# Nanobody mutations against the XerS core-binding domain

The target was the core-binding domain of the tyrosine recombinase XerS from Lactococcus lactis subsp. cremoris.

Target sequence: VMPPYVLEYYQSKLTIPYSLNTLYEYLKEYERFFSWLVDSGVADVDKITDVSLSVLENLTKRDLESFILYLRERPRLNTHSTRYGVSQTTINRTLSALSSLYKYLT

Starting nanobody, numbered sequentially along the chain: EVQLVESGGGLVQPGGSLTLSCAASGSISDASIVAWYRQAPGKKRELVAEIFSGGGTYYMDSVKGRFTISRDNAKNSVYLQMNSLRAEDTAVYYCAAIELEGFGITSQHWGQGTLVTVSS

Predicted complex (target, then binder):
């Protein structure tokens, strides 16, 4: 349930010796990122599947910084904790996943 | 090539204030994120506060309302104003500067740290 170009990226990674656990973790990071694009209004669409490549091409440094700040401020979902943010390890994984996707698309 | 030097640490009583400074030898204006981390003895290094090049800020829960991060690109420095200090704020404080290109980290620099001790 991702935009077509993300599915294309995923299929391209299945043809090289990538860890399936790594690909699964990256898809989770992509879902988080695309949900933010819709929820924040950076992508003017209702569904993550409708986010066009032009949205990704036109992202600014400010947009990326806003996303990272969003990750810092997210409540922990699986504990319903009032604590904010995700670990630095999670931030690094998110950036690695997005970097890999962007390299494929460009 | 970029070196970061922290200063302003010291001994302070509970309820007191300190201002930490992070001075860079190169241009800090290129850093996407400048952050303060701290490490207490026997504990893992933890993110305290960060400031983005666009001016956004983040603070860990335990310091919100007490600490303020600020950035002065003309002085090539980042500051951490620490108010209402508590014993649990005792740690070595580290400054870090991170440059991003797209989603990739192109550089990451750390200072040597400055000790803050909050003790009666």
């Amino acid at each position: 349930v991702m935009p077509p170009y993300v599915l294309e990226y995923y299929q391209s990674k299945l043809t090289i010796p990538y860890s399936l656990n790594t690909l699964y973790e990256y898809l989770k990071e992509y879902e988080r990122f695309f949900s933010w694009l819709v929820d924040s209004g950076v992508a003017d669409v209702d569904k993550i599947t409708d986010v066009s490549l032009s949205v990704l091409e036109n992202l600014t440094k400010r947009d990326l910084e806003s996303f990272i700040l969003y990750l810092r401020e997210r409540p922990r979902l699986n504990t319903h904790s009032t604590r904010y943010g995700v670990s630095q390890t999670t931030i690094n994984r998110t950036l690695s996943a997005l970097s890999s996707l962007y390299k494929y698309l460009t | 090539e970029v070196q970061l030097v922290e200063s302003g640490g010291g001994l302070v009583q509970p309820g007191g204030s300190l201002t930490l400074s992070c001075a860079a030898s190169g241009s800090i204006s290129d850093a996407s994120i400048v952050a303060w981390y701290r490490q207490a003895p026997g504990k893992k290094r933890e993110l305290v506060a960060e400031i983005f090049s666009g001016g956004g800020t983040y603070y860990m829960d335990s310091v919100k309302g007490r600490f303020t991060i600020s950035r002065d690109n003309a002085k090539n420095s980042v500051y951490l104003q620490m108010n209402s200090l508590r014993a649990e704020d005792t740690a070595v404080y580290y400054c870090a500067a991170i440059e991003l290109e797209g989603f990739g980290i192109t550089s990451q620099h750390w200072g040597q740290g400055t000790l803050v001790t909050v003790s009666s």

All complexes were modeled, and the binding outcomes drawn from them are predictions rather than measurements.

## 1. Mutant F52H/L100Y/F103H

The nanobody's F52 in CDR2 and L100 and F103 in CDR3 became more polar aromatics. Their original contacts were unknown, because the starting design could not be placed reliably on the target. Predicted affinity stayed equally poor. The mutant had no clear binding mode either, and the starting design remained the parent sequence.

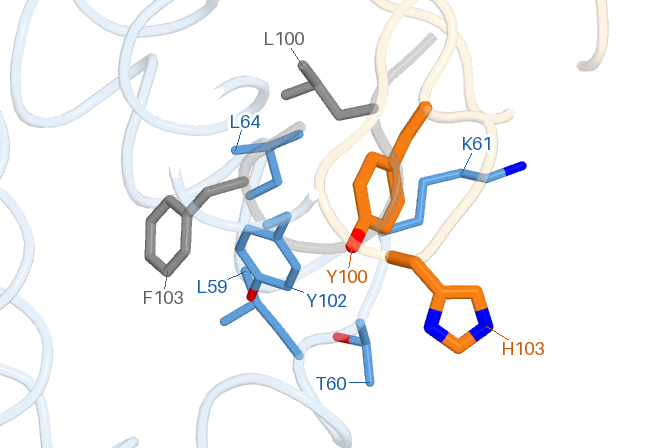
F103H and L100Y near target L59, K61, L64 and Y102, with the old binder overlaid on the new pose, old side chains in gray, new ones in orange and target residues in blue. Only one of the repeated predictions is pictured each time, with dashes for its possible hydrogen bonds; only those that persist from model to model count as bonds in the text.

## 2. Mutant S53R/Y58A/F103V

These mutations added a positive charge to CDR2 and removed two aromatic rings, all at positions without known partners. The complex was predicted to be as weak as before. Its arrangement remained uncertain, and the mutations were dropped.

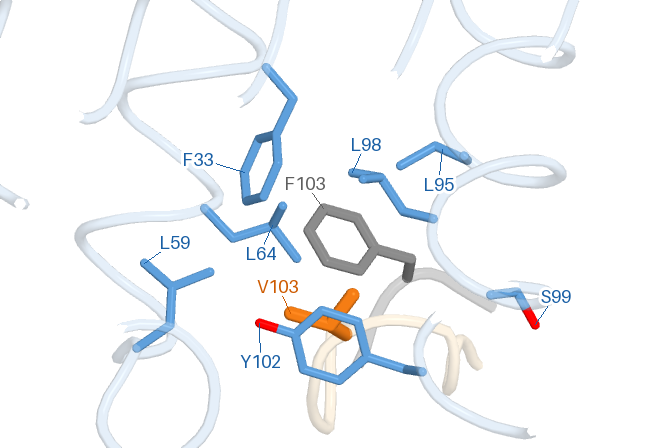
F103V among target F33, L59, L64, L95, L98 and Y102.

## 3. Mutant F103W

Binder F103, still without defined contacts, was enlarged to tryptophan. This was expected to enhance affinity slightly, and the mutant became the parent sequence.

The nanobody now had a defined placement. Its W103 lay against target L56, L59, L98, L101, Y102 and L105 and hydrogen-bonded to the backbone of L56. The indole offers a broad nonpolar face and an NH donor, which probably helped it settle on this leucine-rich patch.

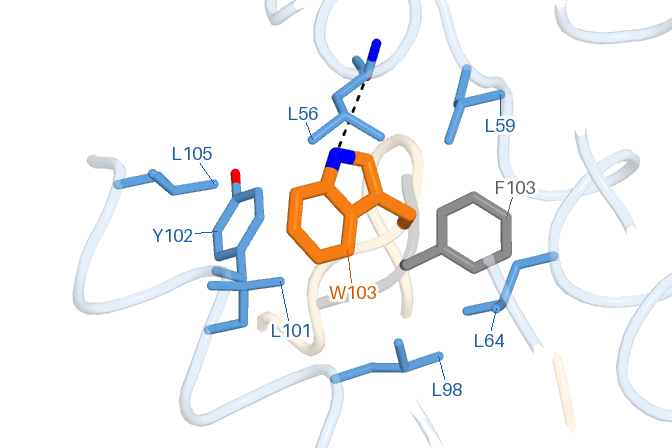
F103W near target L56, L59, L98, L101, Y102 and L105, with the old binder overlaid on the new pose.

## 4. Mutant S53H/E101M/G102Y

In the parent sequence, S53 hydrogen-bonded to target E65, E101 grazed target Y102, and G102 lightly touched target T60, K61 and L64. Replacing all three left predicted affinity about the same, and the mutations were not kept. The mutant's placement was too uncertain to interpret the new side chains.

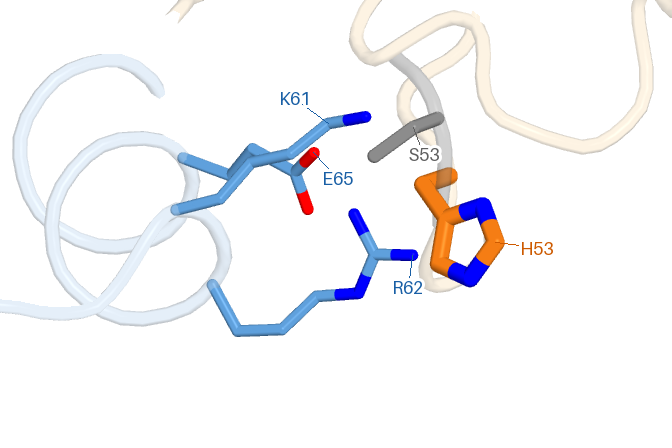
S53H beside target K61, R62 and E65.

## 5. Mutant S32H

Histidine replaced S32 in CDR1, which had made only marginal contact with target E65. No appreciable change in affinity was expected, so serine stayed. The model gave no reliable binding mode, leaving open whether the imidazole could engage the glutamate.

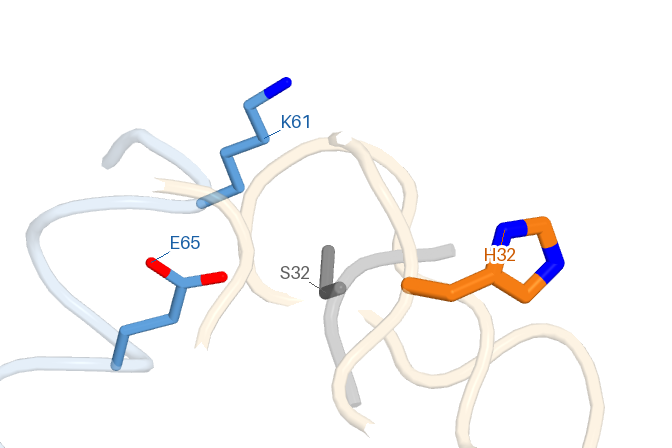
S32H beside target K61 and E65.

## 6. Mutant W103Y

Binder W103, which covered the target's leucine-rich patch and bonded to the L56 backbone, became tyrosine. Predicted affinity was similar, and the parent sequence was retained. The nanobody no longer had a dependable placement, so the contacts could not explain the tie.

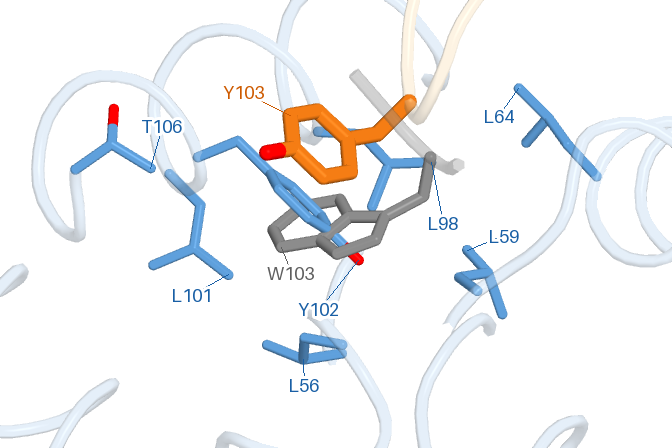
W103Y among target L56, L59, L64, L98, L101 and Y102.

## 7. Mutant S53Q/W103L

This pair altered both S53, the binder's hydrogen-bond partner for target E65, and W103 on the hydrophobic patch. It was predicted to destabilize the complex and was discarded. No trustworthy contacts emerged. Leucine may have covered too little of the patch, but its effect could not be separated from that of S53Q.

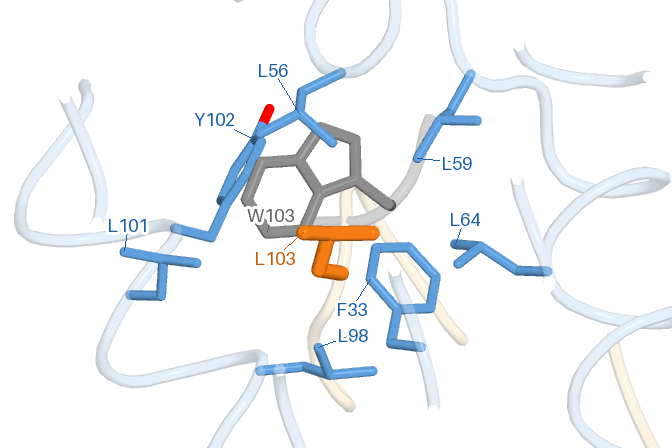
W103L among target F33, L56, L59, L64, L98 and Y102.

## 8. Mutant S32N/L100I/G104D

Three binder residues with only glancing contacts were changed: S32 near target E65, L100 near target K61 and L64, and G104 near target Y102. Predicted affinity was far higher, and all three mutations entered the parent sequence.

Binder N32 rested against target E65 and hydrogen-bonded to it, I100 packed against target L64, and D104 hydrogen-bonded to target S99. The nanobody also shifted, so that W103 left target L56, L59 and L101 and gained F67 and L95. Firmer contacts at three loose positions and the reseated tryptophan plausibly produced the gain, although no single mutation could be credited.

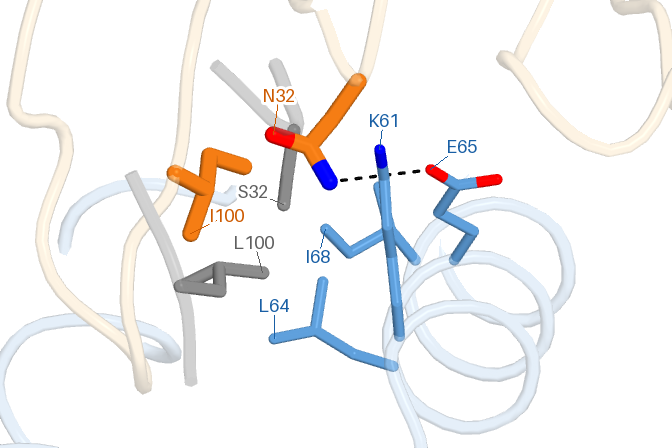
L100I and S32N with target K61, L64, E65 and I68.

## 9. Mutant S53H/Q108E

Binder S53, which bonded to target E65 through both backbone and side chain, became histidine, while Q108, which had no lasting contact, became glutamate. The predicted stability of the complex hardly moved, and neither mutation was kept.

H53 retained only the backbone bond, and binder E50 stopped packing against target R72. Elsewhere, binder G54, Y58 and D61 gained contacts with target R62, E73 and R83, respectively, which may have offset those losses.

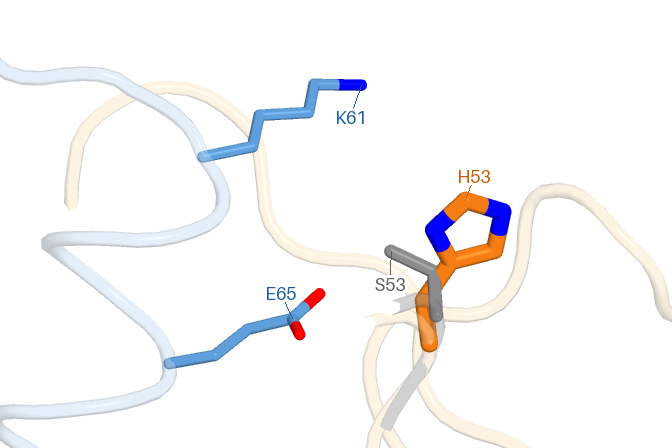
S53H near target K61 and E65.

## 10. Mutant Y58W

Y58 in CDR2, which leaned against target R72, was enlarged to tryptophan. Affinity was expected to stay about level, so tyrosine remained.

W58 kept the packing and added a hydrogen bond to the R72 backbone. Binder D61 gained a salt bridge with target R76, while binder E50 lost its packing against R72. Either aromatic ring seemed adequate for lying against this arginine.

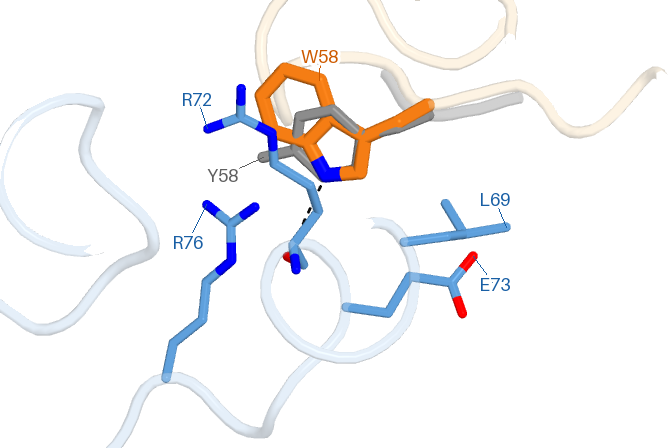
Y58W beside target L69, R72, E73 and R76.

## 11. Mutant S53H

Histidine again replaced binder S53 at target E65, this time alone. Predicted affinity was essentially unchanged, and the parent sequence stood.

The backbone bond survived and the side-chain bond disappeared. Framework residues Y37 and R45 reached target Y84, and binder Y58 bonded to target R76. The serine hydroxyl therefore appeared dispensable, or at least replaceable by contacts elsewhere.

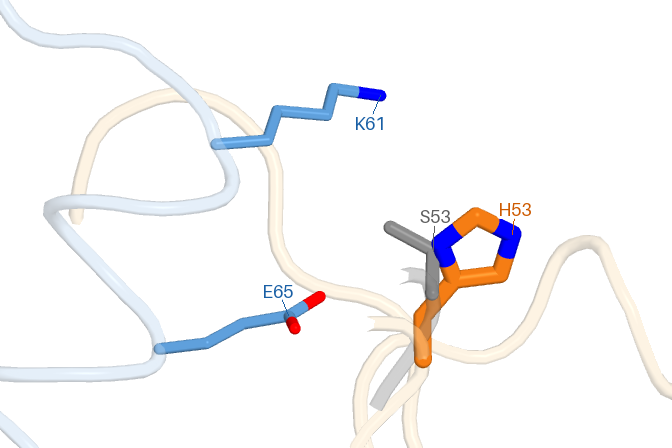
S53H next to target K61 and E65.

## 12. Mutant G54S/W103F/D104E

Before mutation, binder G54 made a backbone hydrogen bond to target E65, and D104 bonded to target S99. W103 occupied a pocket formed by target F33, L64, F67, L95, L98, S99 and Y102. The combination was expected to reduce affinity slightly and was not adopted.

S54 added a side-chain bond to target E65 and contact with R62, while E104 traded the S99 bond for a salt bridge with target K103. F103 reached target L59 but lost F67 and L95. The new polar contacts, including framework bonds to target Y84, may not have repaid these losses, but the individual effects were unresolved.

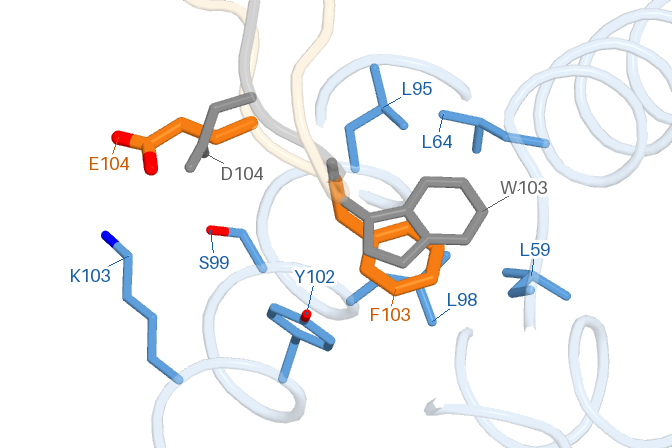
W103F and D104E with target L59, L64, L95, S99, Y102 and K103.

## 13. Mutant F52Y/G54Y

Tyrosines replaced two CDR2 residues: F52, which lay on target E65, I68 and L69, and G54, with its backbone bond to E65. The pair was predicted to stabilize the complex and was carried forward.

Y52 touched the same residues as the phenylalanine had. Y54 preserved the backbone bond and spread its ring over target R62, E65 and S66. Covering helix surface that glycine left bare was the likelier source of the gain, though the mutations were tested together.

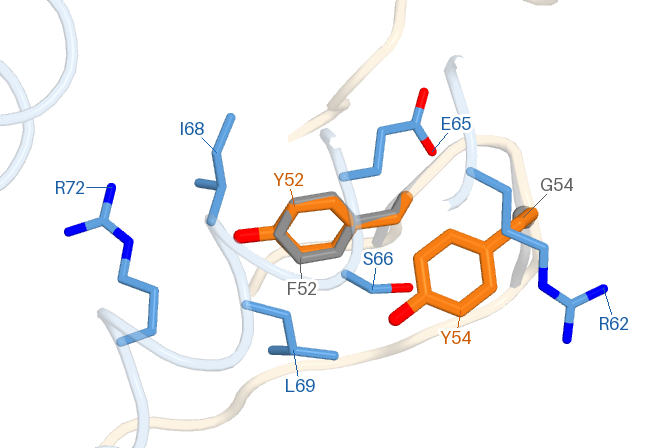
F52Y and G54Y along target R62, E65, S66, I68 and L69.

## 14. Mutant E50Y/W103Q

Binder E50, which packed against target R72 and formed a salt bridge with it, became tyrosine, and the pocket-filling W103 became glutamine. Predicted affinity was far lower, and the mutant was rejected.

It had no well-defined binding mode. Removing a charge pair and offering a polar amide to a hydrophobic pocket could each have contributed.

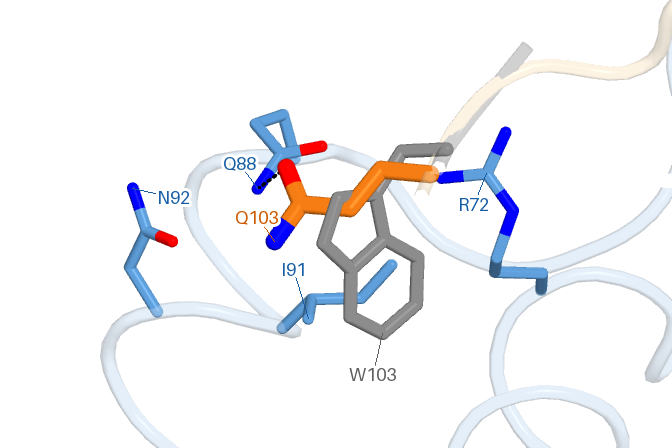
W103Q near target R72, Q88, I91 and N92, with the old binder overlaid on the new pose.

## 15. Mutant Y52F/G102R

Binder Y52, on target E65, I68 and L69, reverted to phenylalanine, and G102, which just brushed target L64, became arginine. These mutations were expected to enhance affinity, and both joined the parent sequence.

F52 kept the same partners, and binder R102 packed against target Y102. Binder D61 gained a salt bridge with target R76, while E50 lost its packing against target R72. Arginine's long chain and flat guanidinium group suit an aromatic neighbor, which may explain the improvement. With F52 restored, the net gain since mutant 8 rested on G54Y and G102R together.

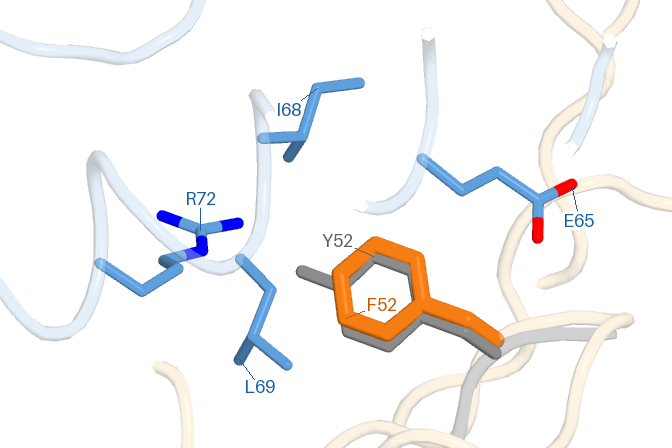
Y52F beside target E65, I68, L69 and R72.

## 16. Mutant N32W/F52R/W103Y

The mutations affected binder N32, bonded to target E65; F52, lying on target E65, I68 and L69; and W103 in the pocket. They were predicted to destabilize the complex severely and were dropped.

The nanobody could no longer be positioned reliably. Tryptophan may have been too bulky to replace the small amide, arginine is a poor match for aliphatic residues, and tyrosine would bring a hydroxyl into the pocket. Any of these could have mattered.

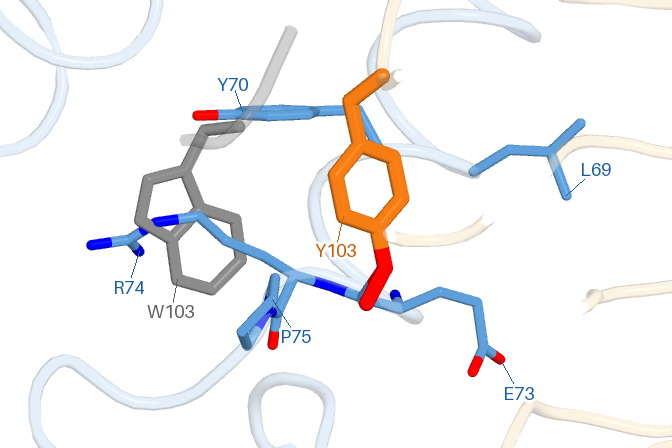
W103Y near target L69, Y70, E73, R74 and P75, with the old binder overlaid on the new pose.

## 17. Mutant D30W/W103M

D30 in CDR1, which scarcely reached target K61, became tryptophan, while W103 in the pocket became methionine. Predicted affinity was lower, so the parent sequence was kept.

W30 remained just as peripheral, and M103 held most pocket contacts but lost target F67. Binder D61 switched its salt bridge from target R76 to R74, I100 replaced I105 against target L95, and N32 gained target K61. A flexible thioether probably filled the pocket less well than a ring, although D30W may also have carried a cost.

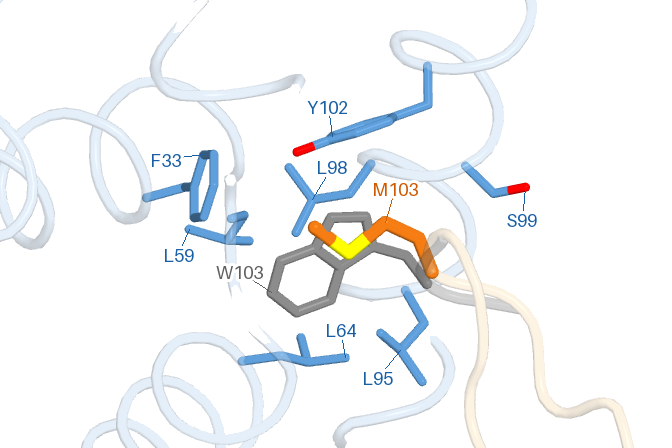
W103M among target F33, L64, L95, L98, S99 and Y102.

## 18. Mutant W103F

Binder W103, seated among target F33, L64, F67, L95, L98, S99 and Y102, was changed to phenylalanine alone. The complex was predicted to be about as stable, and tryptophan was retained.

F103 kept all those partners and added target L59. Binder Y37 bonded to target Q88 and E50 packed against target R72 again, while D61 lost its bridge to target R76. In this background, either large hydrophobic ring appeared sufficient, despite tryptophan's slight edge in the starting design.

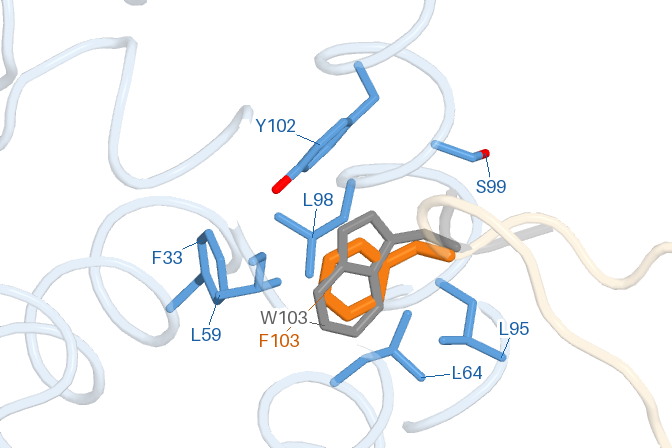
W103F among target F33, L59, L64, L95, L98 and Y102.

## What the predictions favor

The best design was mutant 15, carrying S32N/G54Y/L100I/G102R/F103W/G104D. Its predicted affinity was far higher than that of the starting nanobody, and its interface was modeled with moderate confidence.

Final sequence: EVQLVESGGGLVQPGGSLTLSCAASGSISDANIVAWYRQAPGKKRELVAEIFSYGGTYYMDSVKGRFTISRDNAKNSVYLQMNSLRAEDTAVYYCAAIEIERWDITSQHWGQGTLVTVSS

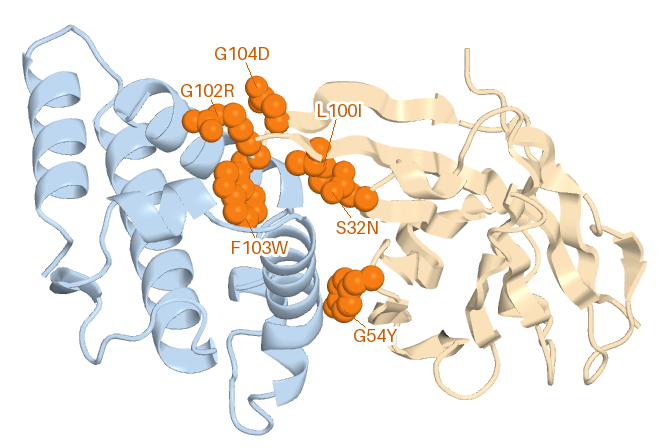
The final complex, with the target in pale blue, the binder in pale orange and side chains that differ from the start as orange spheres.

The predictions favor tryptophan or phenylalanine at binder position 103, filling the target pocket lined by F33, L64, F67, L95, L98 and Y102. Around it, aliphatic I100 and I105 cover target L64 and L95, and binder R102 lies against target Y102.

Target E65 is the main polar anchor, taking hydrogen bonds from binder N32, S53 and the backbone of Y54. The favored design surrounds it with rings at position 52, over target I68 and L69, and position 54, over target R62 and S66. Farther along, acidic E50 and D61 pair with target R72 and R76, and an aromatic at position 58 rests against R72.

The models give no reason to enlarge binder S53 or Y58. They disfavor combinations that put a nonaromatic residue at position 103, and most strongly those that alter 103 while also replacing E50, or N32 and F52.